The target is a DUF892 family protein.

Target sequence: MNLDREDLEKFFIHHLNKVYAAKTLLVAELPEIMDESHFKDIRTAMIETVESVKKQIERMDEIYAILPAEFSEIDSKGLKGLVEDAFEDIRRNGENLELRDMSILFYLHNIESIEMASFQILEMASVKIHNDRIKELIRENYEDAKADRTLLLLINAKYIATV

Starting minibinder sequence: MTLREVFRGMEEEESIALFLDIGSQPLLRSVVEEARRNGYLPRERGEAVAREWQGINPRAAGVMRALVDHPPYADVILHVIESH

This is the structural model for those sequences.
Amino acid sequence: MNLDREDLEKFFIHHLNKVYAAKTLLVAELPEIMDESHFKDIRTAMIETVESVKKQIERMDEIYAILPAEFSEIDSKGLKGLVEDAFEDIRRNGENLELRDMSILFYLHNIESIEMASFQILEMASVKIHNDRIKELIRENYEDAKADRTLLLLINAKYIATV
Amino acid sequence: MTLREVFRGMEEEESIALFLDIGSQPLLRSVVEEARRNGYLPRERGEAVAREWQGINPRAAGVMRALVDHPPYADVILHVIESH
């Protein structure tokens, strides 16, 4: 395979756009479904996730500025569509509040897992872009997504065990 | 301080082991149980325990600070401890 640096930068930007679209949708949607009916630890985790994802978006905004590149919403049905489907399903369970909370935990864990995997590969690709700041910003996003996933897993395990 | 911040740089298994270590220390476990029982942990109390443990286990000290800011996580921590 004879990819040059320009090809790898295009690959990086292409997939950064997909992650960015999914994360911005998550931050927009998650607060809209928050209310006082959630289990307290789940509600706390939702708030913390929003704050974590906002910081991740800020880091991606800085990456776009460094490249430079503009965000482009290319066909993102994969990652963005996953987020859209998740919130559609969460809203469908609105009359069964406990099932809704279990759905929130399920989908947040899935979303963070996929984004964590995306950032892992983007960090590897960023080495070939030869910009230490971009690599650092992606690594920070990876670590945030990984930590978020761990927290969500432990909360999931608790609620499933108590069924 | 949040549990997410405590977990940064850790693998999942290390995070579970951290909670089990907390459960094995009578003082730390009692602080987590206090937070679950009362629905909060006074800042002075959590910070004092965190300072005592900062040199011994900085991650455990971080958990105590996270409980001050986010008491509902006490139930999650105790579930891990009690399920092992």

All structures and binding outcomes here are predictions, with no affinity measurement behind them.

## Candidate 1: R8E+E11A+E12M

With R8E+E11A+E12M in the starting binder, which serves as the template, computed binding goes down. The binder's loop residue R8 forms salt bridges with target E140 and D144 and a hydrogen bond to the E140 backbone. Glutamate loses these and brings a negative charge close to D144. Alanine at binder position 11 likewise gives up the salt bridge to target K146.

In helix 2, binder M12 extends the contact at target L153 to T150 and L154, although binder I16 and F19 lose contact with L154. The lost charge pairing probably outweighs the new hydrophobic contact, and the template is unchanged.

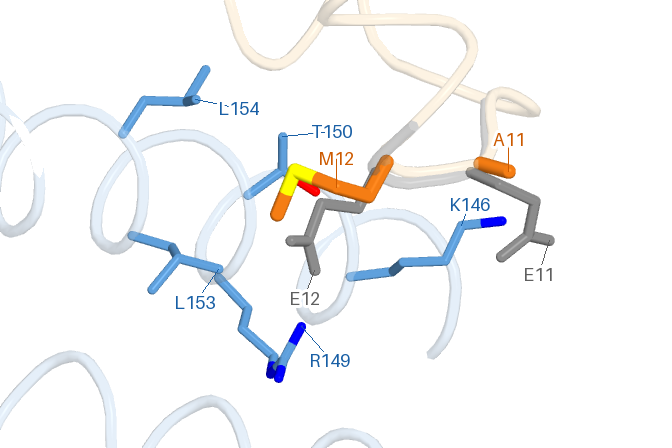
Binder substitutions E12M and E11A near target K146, T150, L153 and L154, with old side chains in gray, new ones in orange and target residues in blue. The close-ups each come from a single predicted structure, whose polar contacts are dashed; the text counts only contacts that most of the models share.

## Candidate 2: E12V+S15V

The predicted effect of E12V+S15V, both in binder helix 2, is positive. Binder V12 keeps the contact that glutamate makes with target L153 and adds T150. Binder V15 also rests against T150, which serine only grazes. Compact nonpolar side chains plausibly suit the threonine methyl group and neighboring leucine on this target helix, though neither valine is tested alone.

The gain comes even as binder L3 loses contact with target L151, and binder I16 and F19 with target L154. Both substitutions enter the template.

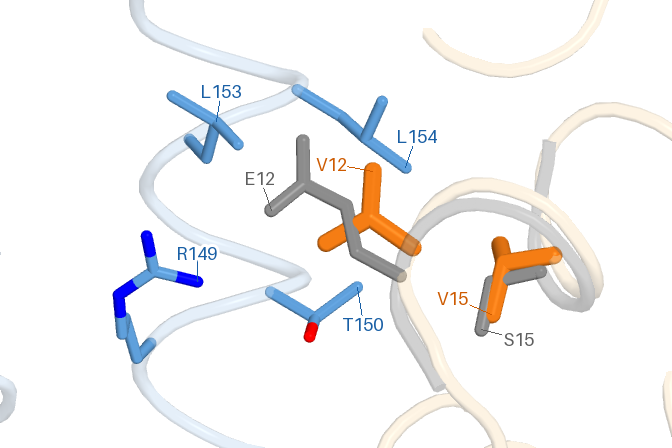
Binder substitutions E12V and S15V beside target R149, T150, L153 and L154.

## Candidate 3: R8M+Y73I

R8M+Y73I is computed to be strongly unfavorable. In the template, Y73 of binder helix 6 lies against target T44, E48 and L151 and hydrogen bonds to E48. Isoleucine, shorter and without a hydroxyl, retains only a marginal contact with T44. Binder M8 still meets target E143 but cannot form arginine's salt bridges to E140 and D144, and binder F7 loses its contact with target A147.

Weakening two separate parts of the interface at once may explain the size of the loss. Neither substitution is kept.

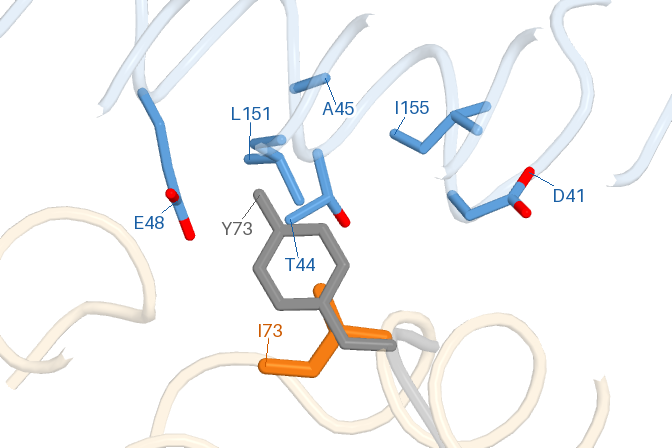
Binder substitution Y73I among target D41, T44, E48 and L151.

## Candidate 4: R8N+F19Q+Y73E

Computed binding goes down sharply with R8N+F19Q+Y73E. The binder cannot be placed reliably on the target, so any explanation rests on the template's contacts. Asparagine at binder position 8 lacks the charge that pairs with target E140 and D144. Glutamate at binder position 73 removes the aromatic ring and would put an acid beside target E48. Binder F19, in helix 2, only brushes target L154, so its replacement may matter less. The template stands.

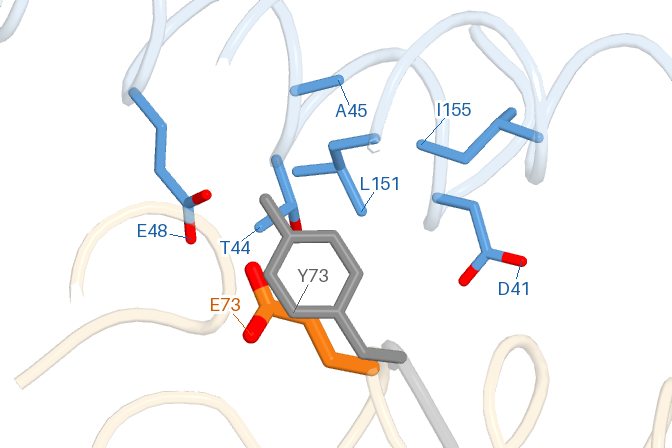
The site of binder substitution Y73E, with target D41, T44, E48 and L151.

## Candidate 5: E11D+P72K+V80T

For E11D+P72K+V80T, the predicted effect is negative. Binder D11 preserves the salt bridge to target K146, and binder position 80 stays at the fringe of target L154. The clearer change is at position 72 in binder helix 6, where proline contacts target K40 and D41 but lysine contacts only K40. Nearby, binder H70 and V76 lose their packing against target E48 and D41, respectively.

A long, positive side chain may sit poorly beside a target lysine, although the other substitutions could contribute. The candidate is set aside.

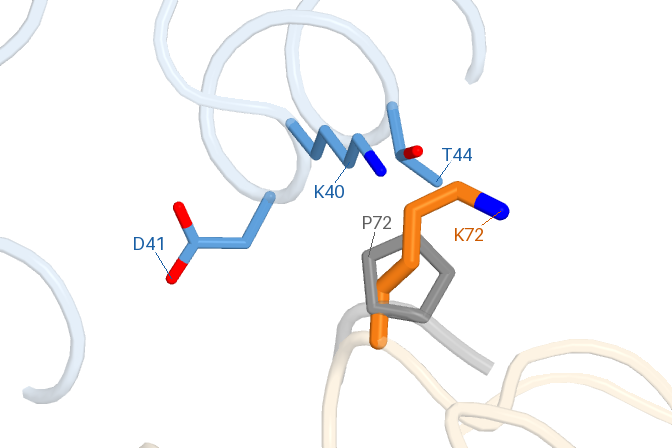
Binder substitution P72K next to target K40, D41 and T44.

## Candidate 6: R8K+D75F

The pair R8K+D75F is computed to be unfavorable. Lysine at binder position 8 keeps the salt bridge to target D144, loses the contacts with E140 and E143, and lies near the like charge of target R59. This suggests that arginine's broad guanidinium group spans the acidic patch better than a single amine.

In binder helix 6, F75 leans against target K158 in place of aspartate's salt bridge. It also removes a negative charge near target D41, but any relief is insufficient, and the template is retained.

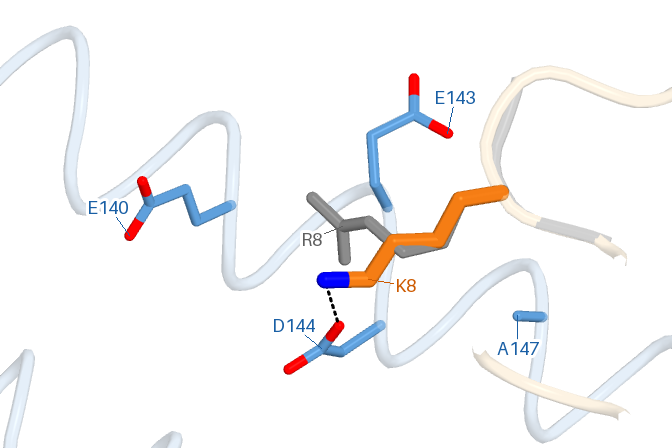
Binder substitution R8K with target E140, E143, D144 and A147.

## Candidate 7: R4E+I16Q

When R4E+I16Q is introduced, computed binding goes down. R4, in binder helix 1, lies along target E48, A147 and D148 and forms a salt bridge with D148. Glutamate keeps these neighbors and gains a backbone hydrogen bond to E48, but its carboxylate now sits close to both acids. Binder H70 also stops packing against target E48.

Binder position 16 has little contact with target L154 before or after, so repulsion at position 4 is the likelier cause. Neither change is carried forward.

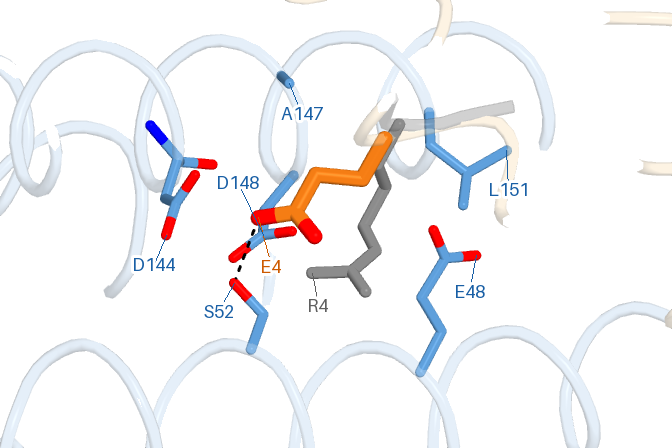
Binder substitution R4E near target E48, S52, A147 and D148.

## Candidate 8: R4M+G39E+I77V

R4M+G39E+I77V has a positive predicted effect. Binder M4 gives up the salt bridge to target D148, but its flexible nonpolar chain fits against E48, D148 and L151. Binder loop position 39, previously without a steady contact, now forms a salt bridge to target K40. Position 77 in binder helix 6 makes no lasting target contact as either residue.

Elsewhere, binder T2 gains a hydrogen bond to target E48, binder L3 regains target L151, and binder H70 loses its contacts with E48. The new salt bridge is a plausible source of the gain, but no substitution is isolated. All three pass into the template.

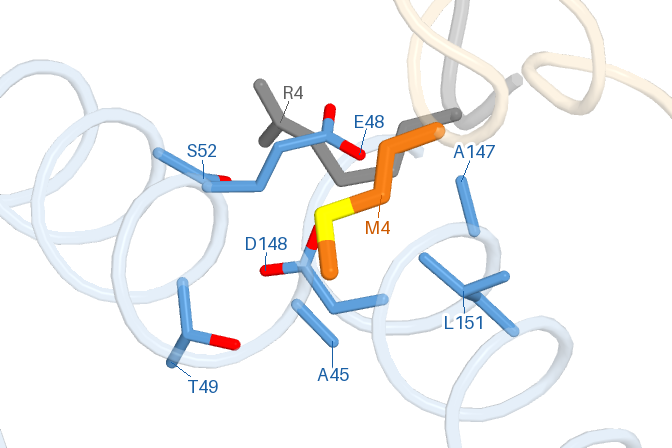
Binder substitution R4M among target E48, S52, D148 and L151.

## Candidate 9: M4Y+F7Y+H79Y

The combination M4Y+F7Y+H79Y is computed to be unfavorable. Binder Y4 contacts target A147 in place of E48, D148 and L151. Also in helix 1, binder F7 covers target A147, T150, L151 and L154; tyrosine hydrogen bonds to the backbone of A147 and L151 but loses the packing against both leucines. Binder T2, L3 and G9 lose contacts too.

In helix 6, binder Y79 reaches beyond target K158 to A157 and A161, and binder R8, E39 and H70 gain contacts. These additions apparently cannot offset a poorer fit of helix 1 on the target leucines, and the template stays as it is.

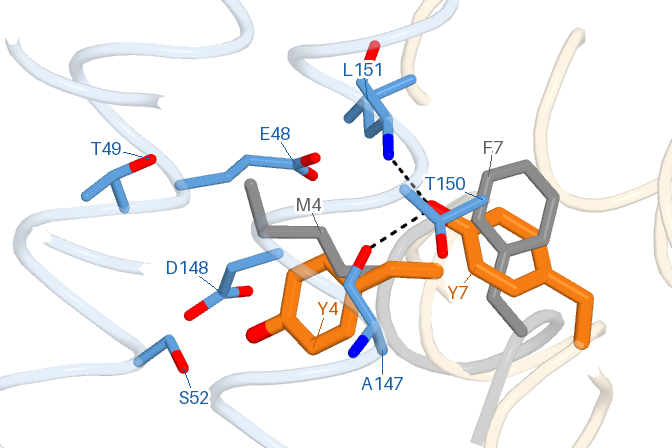
Binder substitutions M4Y and F7Y facing target E48, A147, D148, T150 and L151.

## Candidate 10: M4R+P72V

Computed binding goes up with M4R+P72V. The restored binder R4 keeps methionine's contacts with target E48, D148 and L151, recovers the D148 salt bridge and hydrogen bonds to S52. Binder V72 retains target K40 and D41 and adds T44. Its neighbor Y73 gains contact with target D41 and a hydrogen bond to the A45 backbone. Binder F19 returns to target L154, while binder T2 and L3 lose their contacts.

Arginine seems to offer methionine's packing together with a complementary charge, and valine may seat helix 6 more closely, but their shares cannot be separated. This candidate becomes the template.

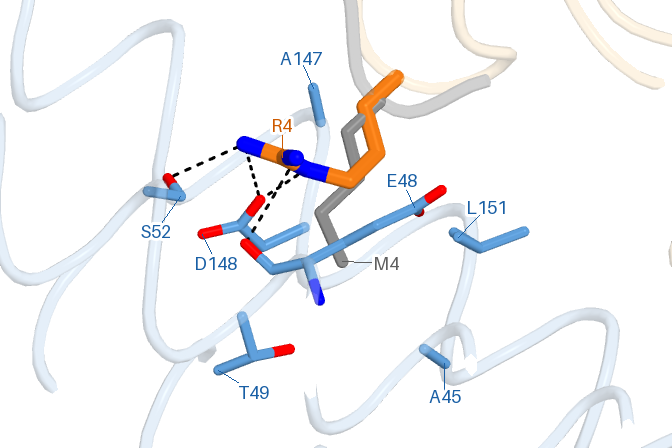
Binder substitution M4R beside target E48, S52, D148 and L151.

## Candidate 11: V12I+A17E+H79E

The predicted effect of V12I+A17E+H79E is negative. The larger binder I12 keeps target L153 but exchanges T150 for L154. Binder position 17, also in helix 2, has no stable target contact before or after. Binder E79 lies against target K158 as histidine does, with no salt bridge, while binder V76 loses contact with that lysine. These modest shifts do not clearly explain the result. The template is kept.

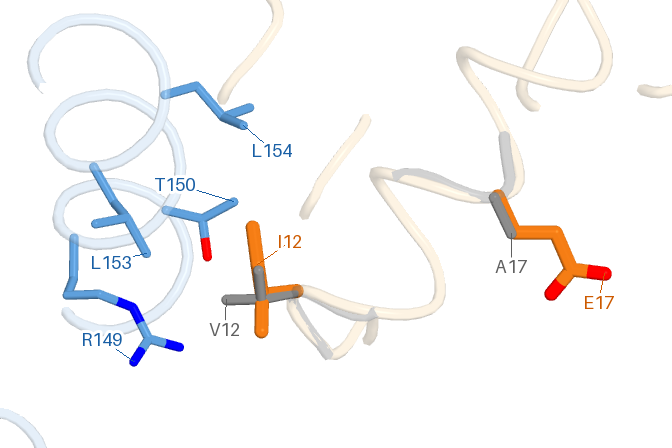
Binder substitutions V12I and A17E, with target T150, L153 and L154.

## Candidate 12: F7S+G9D

With F7S+G9D, computed binding goes down. Serine at binder position 7 scarcely reaches target A147 and abandons T150, L151 and L154, the rest of the patch covered by phenylalanine. In the adjoining loop, binder D9 keeps the backbone hydrogen bond to target E143 and gains a salt bridge to R139, though its charge lies near that of E143. Binder R8 gains a hydrogen bond to the target E140 backbone, and binder V76 loses target K158.

Uncovering the largely hydrophobic patch probably costs more than the polar contacts return. Neither substitution is adopted.

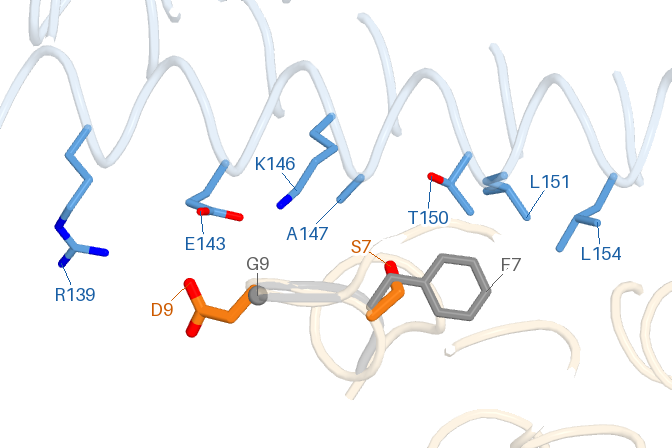
Binder substitutions F7S and G9D along target R139, E143, A147, T150, L151 and L154.

## Candidate 13: R4F+E11Y

R4F+E11Y is computed to be highly unfavorable. Binder F4 touches target E48, S52 and A147 but loses arginine's salt bridge to D148, hydrogen bond to S52 and contact with L151. Binder Y11 makes only glancing contact with target K146, glutamate's salt bridge partner.

New contacts from binder T2, L3 and R8 do not compensate. Aromatic bulk appears to be a poor replacement for charge pairing at one or both sites, and the template is unchanged.

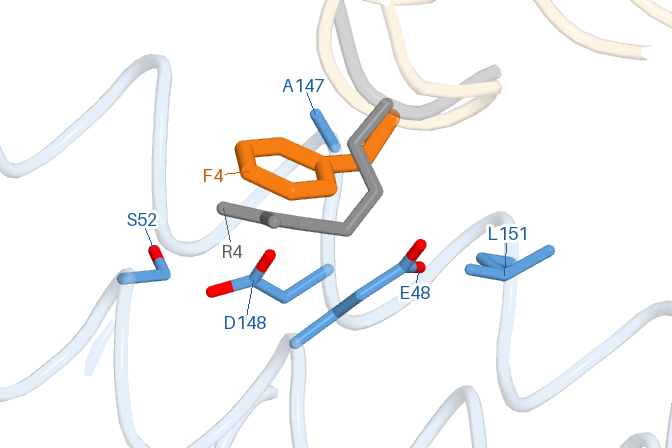
Binder substitution R4F near target E48, S52, A147 and D148.

## Candidate 14: V12N+D75W+H79D

A large negative predicted effect follows V12N+D75W+H79D. Binder N12 hydrogen bonds to target T150 but gives up valine's nonpolar contacts with T150 and L153. Binder W75 spreads over target D41, I155, K158 and Y159 and hydrogen bonds to D41, at the expense of the K158 salt bridge. Binder D79 stays against target K158 without replacing that bridge, and binder V76 loses contact with the same lysine.

The lost packing and charge pair may outweigh tryptophan's wider footprint, although the cause cannot be assigned to one position. The candidate is not carried forward.

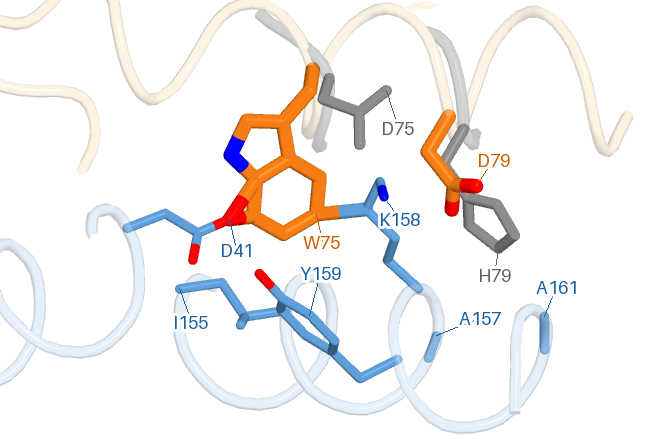
Binder substitutions D75W and H79D around target D41, I155, K158 and Y159.

## Candidate 15: Y73S+V76T

Computed binding goes down steeply for Y73S+V76T, both in binder helix 6. No dependable bound arrangement emerges. In the template, binder Y73 spans target D41, T44, E48 and L151 and hydrogen bonds to E48 and the A45 backbone, a reach that serine cannot match. Binder V76 sits against target L154, I155 and K158, where threonine would introduce a hydroxyl into largely nonpolar surroundings. Together the changes probably remove this helix's anchorage, and the template stands.

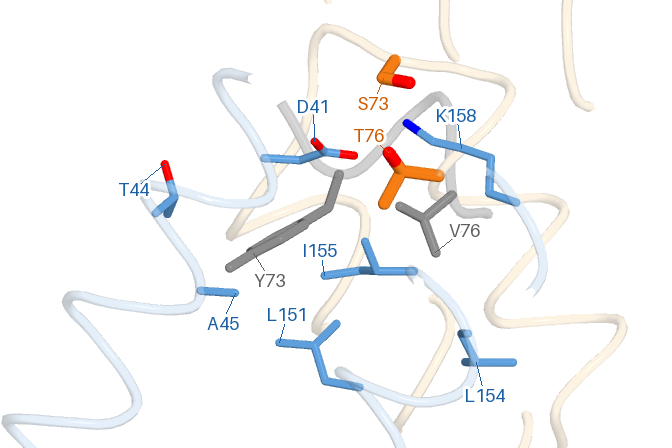
Binder substitutions Y73S and V76T laid onto the template's pose, with target D41, T44, L151, L154, I155 and K158.

## The resulting design and the target's preferences

The best design is candidate 10, which differs from the start by E12V+S15V+G39E+P72V+I77V. Its computed binding is far above that of the starting binder, and its interface is predicted with confidence.

Final sequence: MTLREVFRGMEVEEVIALFLDIGSQPLLRSVVEEARRNEYLPRERGEAVAREWQGINPRAAGVMRALVDHPVYADVVLHVIESH

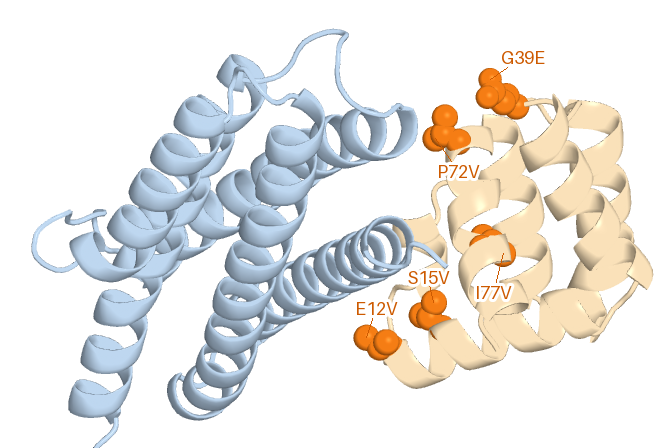
The whole final complex, with the target in pale blue, the binder in pale orange and side chains that differ from the start as orange spheres.

The predictions favor a binder that covers the target's nonpolar surface from A147 to I155 and pairs with the charges around it. Because every candidate combines substitutions, preferences at single positions remain inferences. At the center, they point to phenylalanine at binder position 7 and tyrosine at 73, supported by V76 and F19. Compact valines suit binder positions 12 and 15, beside target T150, and position 72, beside target K40, D41 and T44.

Around this center, the favored pairs are binder R4 with target D148, binder R8 with target E140 and D144, and binder E11, E39 and D75 with target K146, K40 and K158, respectively. The backbone of binder G9 bonds to target E143, and binder H79 flanks target K158.

On the binder, the predictions argue against acidic or aromatic residues at position 4, where methionine is tolerated, and against replacing R8, even with lysine. They also disfavor polar side chains at 7, 12, 72 and 76, and aromatic rings in place of the acids at 11 and 75. Above all, they favor keeping Y73, since every candidate that replaces it shows a large fall in computed binding.